# A nanobody against the Sec71 SEC7 domain

The target was the SEC7 domain of the ADP-ribosylation factor guanine nucleotide-exchange factor Sec71 from Schizosaccharomyces pombe.

Target sequence: QFENLKHRKKQLQEAIQKFNYKPKEGIKILLSSHFIASKTPTDIAKFLISTEGLDKAVLGEYLGEGNDENIAIMHSFVDHMSFNDIPFVNALRSFLQKFRLPGEAQKIDRFMLKFAEKYIDDNLGVFKNADTAYILAYSIIMLNTDLHSPQVKNRMTCQDFIKNNRGVDDGANLSDSFLTEVYEEIQKN

Starting nanobody: QLQLVESGGGLVQAGGSMRLSCAASRNVDFLYVGWHRQAPGKQRELVAKIIRRHTHYADSVKGRFTISRDNTKNTVYLQMNSLKVEDTAVYYCAALEDINGDLYWGQGTQVTVSS

Computed backbone of the complex, before any changes:
């Protein structure tokens, strides 16, 4: 019985290493070894979000693939996160910590749209629609680069950030106090 | 290395129109593209931006300027109508190709609006 548990643990670690090298082959092994209960997106996503040792860059590329099957897996992965009553900056950070965003714009866009939709679903009424969250997420990423890149000479001020985000809430302004809180949170890192 | 080249600037009378172009050196689906300007004696300011499919304009140009892009030509445009003397500036385009990368800037094109 101890030897059976040790064998099973070794089997899982080998499958994780295979995922980190060739994720599609790793998923196939995880399914055949019953570490993933079924080939449904929900069961695959449950494994991916709950399993330590997965390479974050490989995970990001896998979840970012544009075919319908991988998109469904990514949606279920994000659906297993919770953003209820979490400030927007903290939710975005938590989201981006689960994997490494791929560099390709189309893949990034799929992740950011899903994040925005999930945030709105978990926090009804904070923005008029998901597009607001989507645009603001990109604005925060740009602000983070501006404030923390050693190559930037003239950094964006809080008033610049507020002005650059006028009308972002489907034509309306987000409050100055909210945008100030976002700015100060990114500034302190 | 990505290069951005602005063109289309020059001298125009107040009330006139002008279109600026920003050509990218290769076919890139940008995360962010924008036009900025720097008037004499002033700081550089945002004029207009596209974050994916969403546009935003500075209050001073809203209703007069239109930003657009043509991905088949790797070009971003700024259509400027009802130009005012206060619009006189060097206009720069900026773009973000990769979420982990830096902004790329063009060298700028001069726009001069005469009364």
């Amino acid at each position: 019985q101890f030897e059976n548990l040790k064998h099973r643990k070794k089997q899982l670690q080998e499958a994780i290493q295979k995922f980190n090298y060739k994720p599609k082959e790793g998923i196939k092994i995880l399914l055949s070894s019953h570490f993933i209960a079924s080939k449904t997106p929900t069961d695959i996503a449950k494994f991916l979000i709950s399993t330590e040792g997965l390479d974050k860059a490989v995970l990001g590329e896998y979840l970012g693939e544009g075919n319908d099957e991988n998109i469904a897996i990514m949606h279920s992965f994000v659906d297993h996160m919770s953003f209820n009553d979490i400030p927007f900056v903290n939710a975005l950070r938590s989201f981006l910590q689960k994997f490494r965003l791929p560099g390709e714009a189309q893949k990034i866009d799929r992740f950011m749209l899903k994040f925005a939709e999930k945030y709105i679903d978990d926090n009804l009424g904070v923005f008029k629609n998901a597009d607001t969250a989507y645009i603001l997420a990109y604005s925060i990423i740009m602000l983070n680069t501006d404030l923390h890149s050693p190559q930037v000479k003239n950094r964006m001020t809080c008033q610049d950030f507020i002005k650059n985000n006028r009308g972002v809430d489907d034509g309306a302004n987000l409050s100055d106090s909210f945008l100030t809180e976002v700015y100060e949170e990114i500034q302190k890192n | 290395q990505l290069q951005l080249v602005e063109s289309g600037g020059g001298l125009v009378q107040a009330g006139g129109s002008m279109r600026l172009s920003c050509a990218a050196s290769r076919n890139v689906d940008f995360l962010y593209v924008g036009w900025h300007r720097q008037a004499p004696g002033k700081q550089r300011e945002l004029v207009a931006k596209i974050i994916r499919r969403h546009t935003h304009y500075a209050d001073s140009v809203k209703g007069r300027f239109t930003i657009s892009r043509d991905n088949t030509k790797n070009t971003v445009y700024l259509q400027m109508n009802s130009l005012k003397v206060e619009d006189t500036a060097v206009y720069y385009c900026a773009a973000l190709e990769d979420i982990n990368g830096d902004l790329y800037w063009g060298q700028g094109t001069q726009v001069t609006v005469s009364s």

All structures and binding outcomes described here were computed, not measured.

## The CDR2 and CDR3 loops

Round 1 put asparagine in place of Ile99 in the binder's CDR3 (numbering runs sequentially along each chain). The starting design had no reliable placement on the target, so Ile99 had no contacts to assign. The mutant was a poorer predicted binder, and the starting design remained the current lead. The mutant could not be placed reliably either, so contacts did not explain the decline.

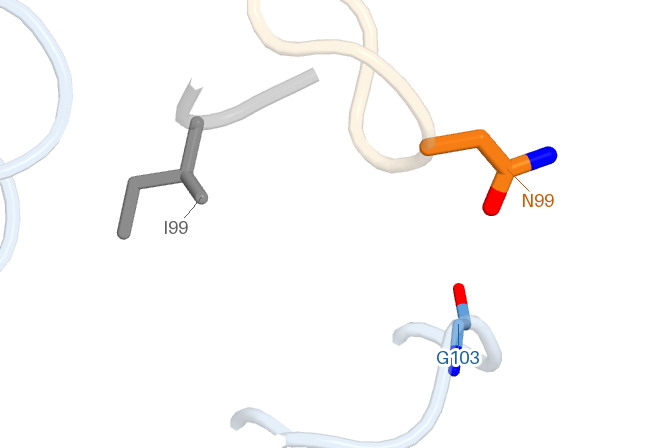
Asparagine in place of binder Ile99 near target Gly103, with the old binder laid onto the new pose, the old side chain gray, the new one orange and the target blue. Here and below, any dashes link polar atoms that lie close in one sampled model; the discussion ignores those that don't recur across predictions.

Round 2 combined tyrosine in place of Ile51 with arginine in place of His56, at CDR2 positions whose partners were uncertain. The pair made a poorer predicted binder and was dropped. The binding mode stayed unresolved, and neither mutation could be blamed individually.

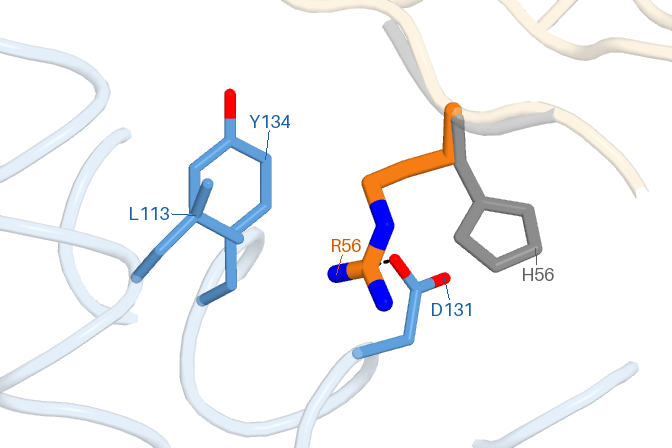
Arginine in place of binder His56, with target Leu113, Asp131 and Tyr134, and the old binder laid onto the new pose.

Round 3 tried glutamate in place of His54, another CDR2 residue without established contacts. Predicted binding was about the same, and the current lead was kept. The added negative charge left the nanobody's position as uncertain as before.

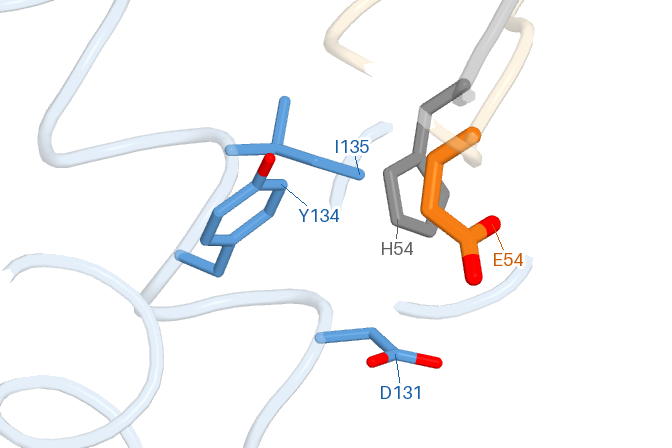
Glutamate in place of binder His54, with target Asp131, Tyr134 and Ile135.

Round 4 introduced serine in place of Asp102, a CDR3 residue that likewise had no definite partner. The result was a comparable predicted binder and was not carried forward. With the pose still unsettled, this said little about the aspartate's value in a formed interface.

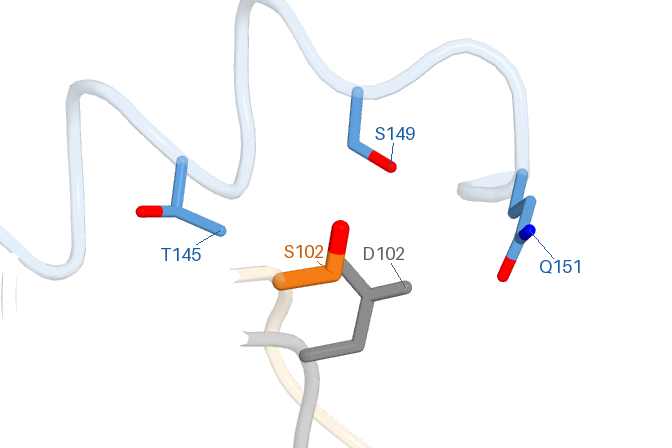
Serine in place of binder Asp102, with target Thr145, Ser149 and Gln151.

Round 5 put tyrosine in place of Asn100 in CDR3, where the contacts were also unknown. This was a far better predicted binder, and it became the current lead. The nanobody now took a well-defined position, with its Tyr100 lying against target Arg100 and Leu101 and forming a hydrogen bond to the Leu101 backbone. The broad aromatic ring probably gave CDR3 a hold on this target loop that the small, polar asparagine could not provide.

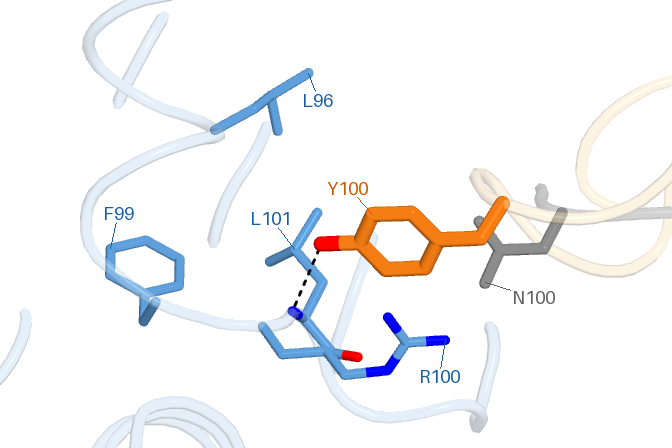
Tyrosine in place of binder Asn100, with target Leu96, Phe99, Arg100 and Leu101.

## The helical surface at target Asp109, Ile135 and Thr145

Round 6 tested aspartate in place of Arg53, a CDR2 residue that formed a salt bridge with target Asp109. A slightly better predicted binder resulted and took over as the current lead. Asp53 made no consistent contact with the target, so the contacts did not account for the small gain. The salt bridge from this position was apparently dispensable.

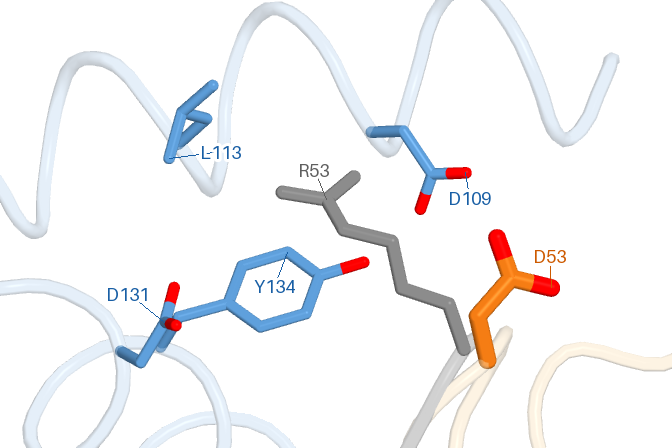
Aspartate in place of binder Arg53, with target Asp109, Leu113, Asp131 and Tyr134.

Round 7 paired tyrosine in place of His54 in CDR2 with valine in place of Gly101 in CDR3. The histidine had rested against target Asp131, Tyr134 and Ile135, while the glycine only grazed target Thr145. The double mutant was a better predicted binder, and both mutations entered the current lead.

Binder Tyr54 leaned on target Ile135, and binder Val101 still just brushed Thr145. Elsewhere, binder Asp102 settled against target Thr145, while binder Arg52 lost contact with target Tyr138. Tyrosine may have suited the nonpolar isoleucine, and valine may have stiffened CDR3, but this round could not separate their contributions.

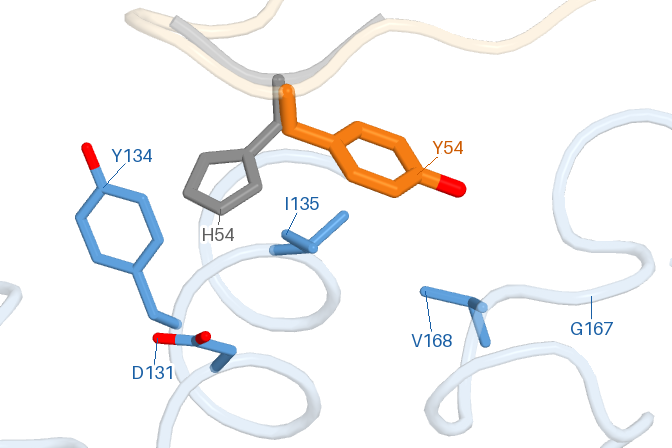
Tyrosine in place of binder His54, with target Asp131, Tyr134, Ile135, Gly167 and Val168.

## From target Met142 to Ser149

Round 8 put arginine in place of Leu103, a CDR3 residue that sat against target Met142. The mutant was a far poorer predicted binder, so leucine stayed. The nanobody could no longer be positioned with confidence. A long, charged side chain was probably a bad match for the greasy methionine surface that leucine had covered.

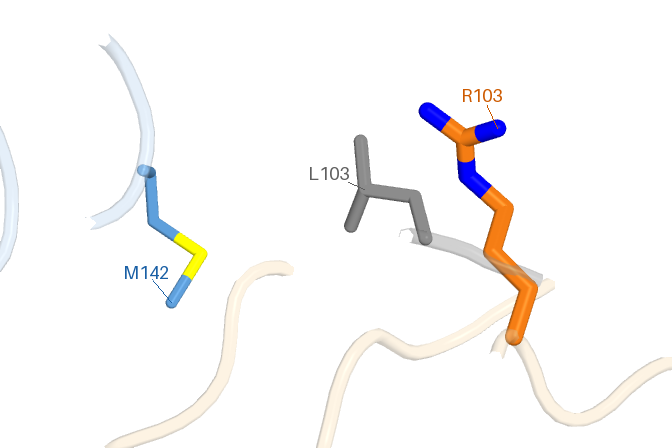
Arginine in place of binder Leu103, with target Met142.

Round 9 tried leucine in place of Asp102 in CDR3. The aspartate had touched target Thr145 and formed a hydrogen bond with target Ser149. This gave a far poorer predicted binder, and the current lead stood.

Leu102 lay against target Ser149 and Gln151 without the hydrogen bond. In CDR2, His56 gained a hydrogen bond to the backbone of target Lys163 and a contact with target Arg166, while binder Arg52 left target Tyr134. The likely cost was setting a nonpolar side chain among polar partners. Serine had been tolerated here in round 4, but it is polar and was tested before the pose was defined.

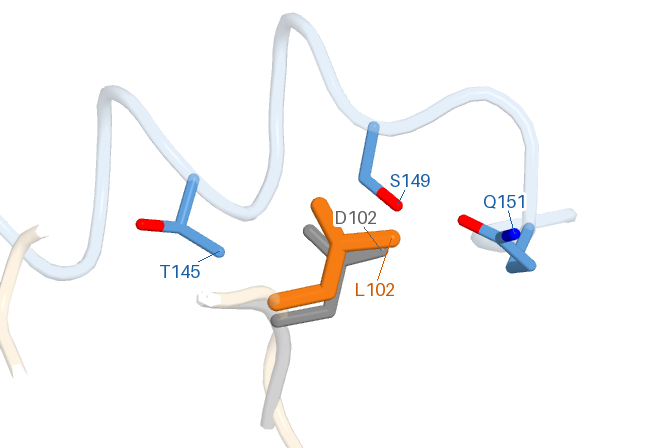
Leucine in place of binder Asp102, with target Thr145, Ser149 and Gln151.

Round 10 introduced phenylalanine in place of Tyr32, a CDR1 residue in contact with target Met142. The design came out a far poorer predicted binder and was discarded. The ring still met Met142, but binder Asp29 lost its contact with target Ala105, while binder Arg52 and His56 picked up target Leu113 and Arg166, respectively. The missing hydroxyl may have helped position CDR1, though it had no identified hydrogen bond to the target, and the contacts did not clearly explain so large a loss.

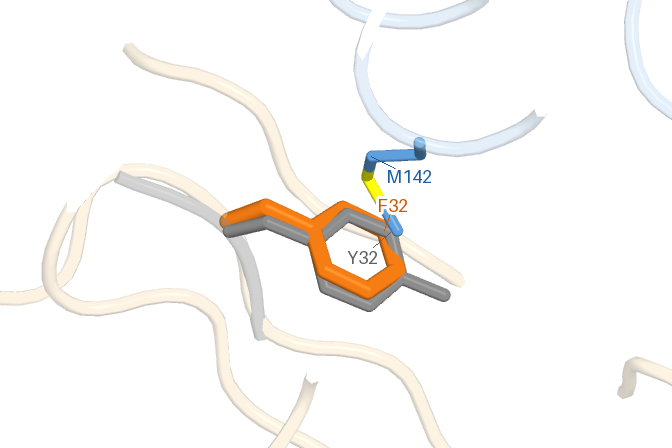
Phenylalanine in place of binder Tyr32, with target Met142.

## The target's Leu101 loop and the CDR2 side of the interface

Round 11 put alanine in place of Ile99, which reached from CDR3 into a hydrophobic cluster of target Leu96, Leu101 and Ile141. The outcome was a far poorer predicted binder, and isoleucine was retained.

Alanine touched only Ile141. Binder Tyr100 gained hydrogen bonds to the backbones of target Leu96 and Phe99, and binder Asp29 lost target Ala105. The new bonds apparently could not make up for the missing nonpolar bulk. A need for that bulk would also fit the asparagine result in round 1.

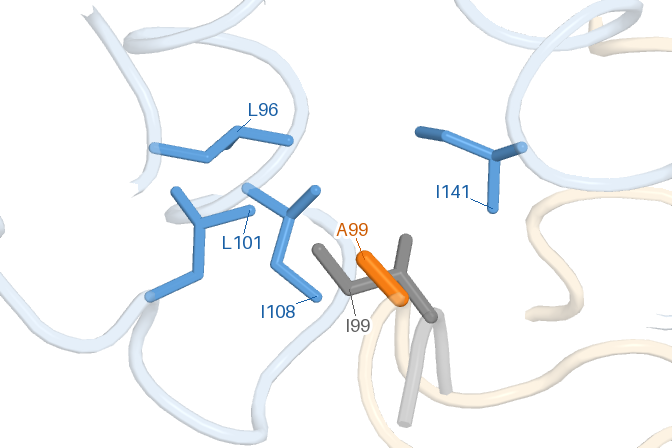
Alanine in place of binder Ile99, with target Leu96, Leu101, Ile108 and Ile141.

Round 12 tested asparagine in place of Tyr100, the CDR3 residue that lay along target Arg100 and Leu101 and bonded to the latter's backbone. This reversion was a far poorer predicted binder and was not kept. Asparagine only skimmed those residues, and the hydrogen bond disappeared. Binder Arg52 traded its packing against target Asp109 for Tyr138, and binder Asp102 came away from target Thr145. As in round 5, the tyrosine appeared to anchor CDR3.

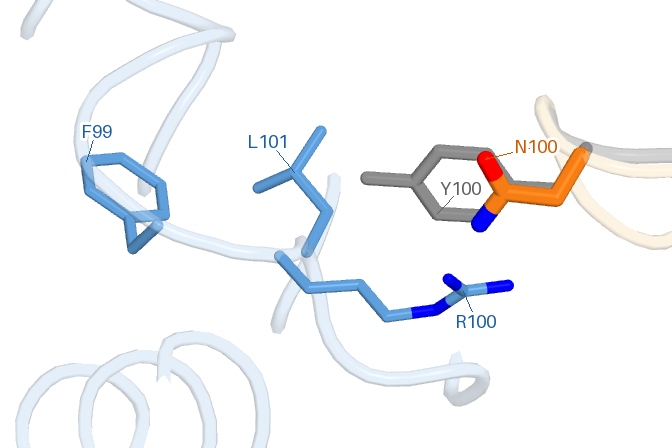
Asparagine in place of binder Tyr100, with target Phe99, Arg100 and Leu101.

Round 13 tried serine in place of His56, a CDR2 residue resting on target Asn164. Serine made a poorer predicted binder, leaving the current lead unchanged. It made only glancing contact with target Asn164 and Arg166, and was probably too short to fill the space the histidine ring had occupied.

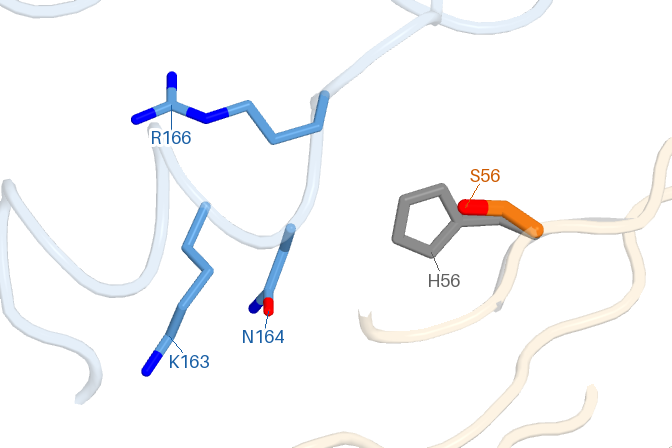
Serine in place of binder His56, with target Lys163, Asn164 and Arg166.

Round 14 combined histidine in place of Tyr54 in CDR2 with asparagine in place of Tyr100 in CDR3. Tyr54 had contacted target Ile135, and Tyr100 had held target Arg100 and Leu101. Together the mutations produced a far poorer predicted binder, and neither was adopted. No dependable pose remained. Since a pose had survived with asparagine alone in round 12, Tyr54 may have helped seat the nanobody when Tyr100 was absent.

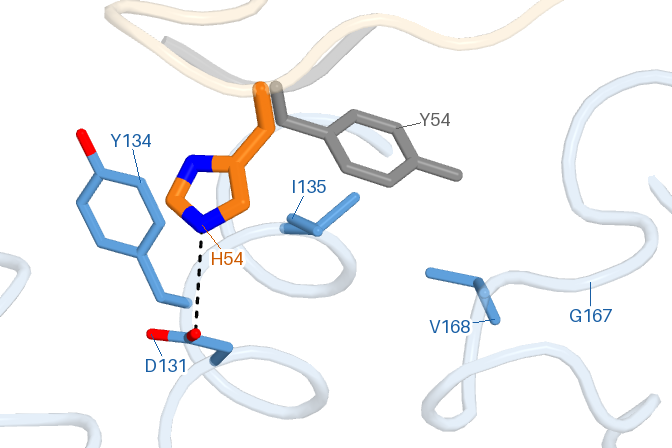
Histidine in place of binder Tyr54, with target Asp131, Tyr134, Ile135, Gly167 and Val168.

## The interface as a whole

The best design overall came from round 7. It carried aspartate in place of Arg53, tyrosine in place of His54, tyrosine in place of Asn100 and valine in place of Gly101. It was a far better predicted binder than the starting nanobody, with a confidently modelled interface.

Final nanobody: QLQLVESGGGLVQAGGSMRLSCAASRNVDFLYVGWHRQAPGKQRELVAKIIRDYTHYADSVKGRFTISRDNTKNTVYLQMNSLKVEDTAVYYCAALEDIYVDLYWGQGTQVTVSS

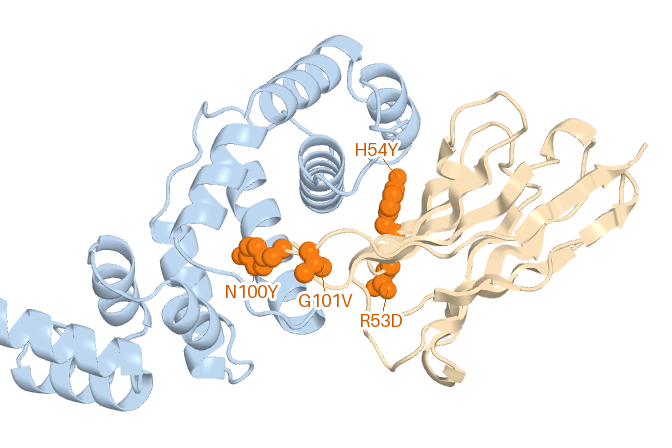
The final complex, with the target pale blue, the binder pale orange and the side chains that differ from the start as orange spheres.

The predictions favored a binder that covered the target's nonpolar surface with substantial side chains. In CDR3, this meant tyrosine at position 100 against target Arg100 and Leu101, isoleucine at 99 in the neighboring hydrophobic cluster, and leucine at 103 on target Met142. CDR1 met the same methionine through position 32, where tyrosine was strongly preferred to phenylalanine.

At the polar edges, the predictions favored a hydrogen-bonding aspartate at binder position 102, facing target Ser149, and histidine over serine at 56, facing target Asn164. Binder Tyr54 and Val101 were favored as a pair, and Asp53 only slightly. The final model also had salt bridges from binder Arg52 to target Asp109 and from framework Asp59 to target Arg166, with binder Leu31 and Ile51 against target Tyr138, but none of these was tested on its own.

The changes to avoid, by these predictions, were shrinking binder positions 99, 100 or 56, putting a charged arginine at 103, putting a nonpolar leucine at 102, and removing the hydroxyl of Tyr32.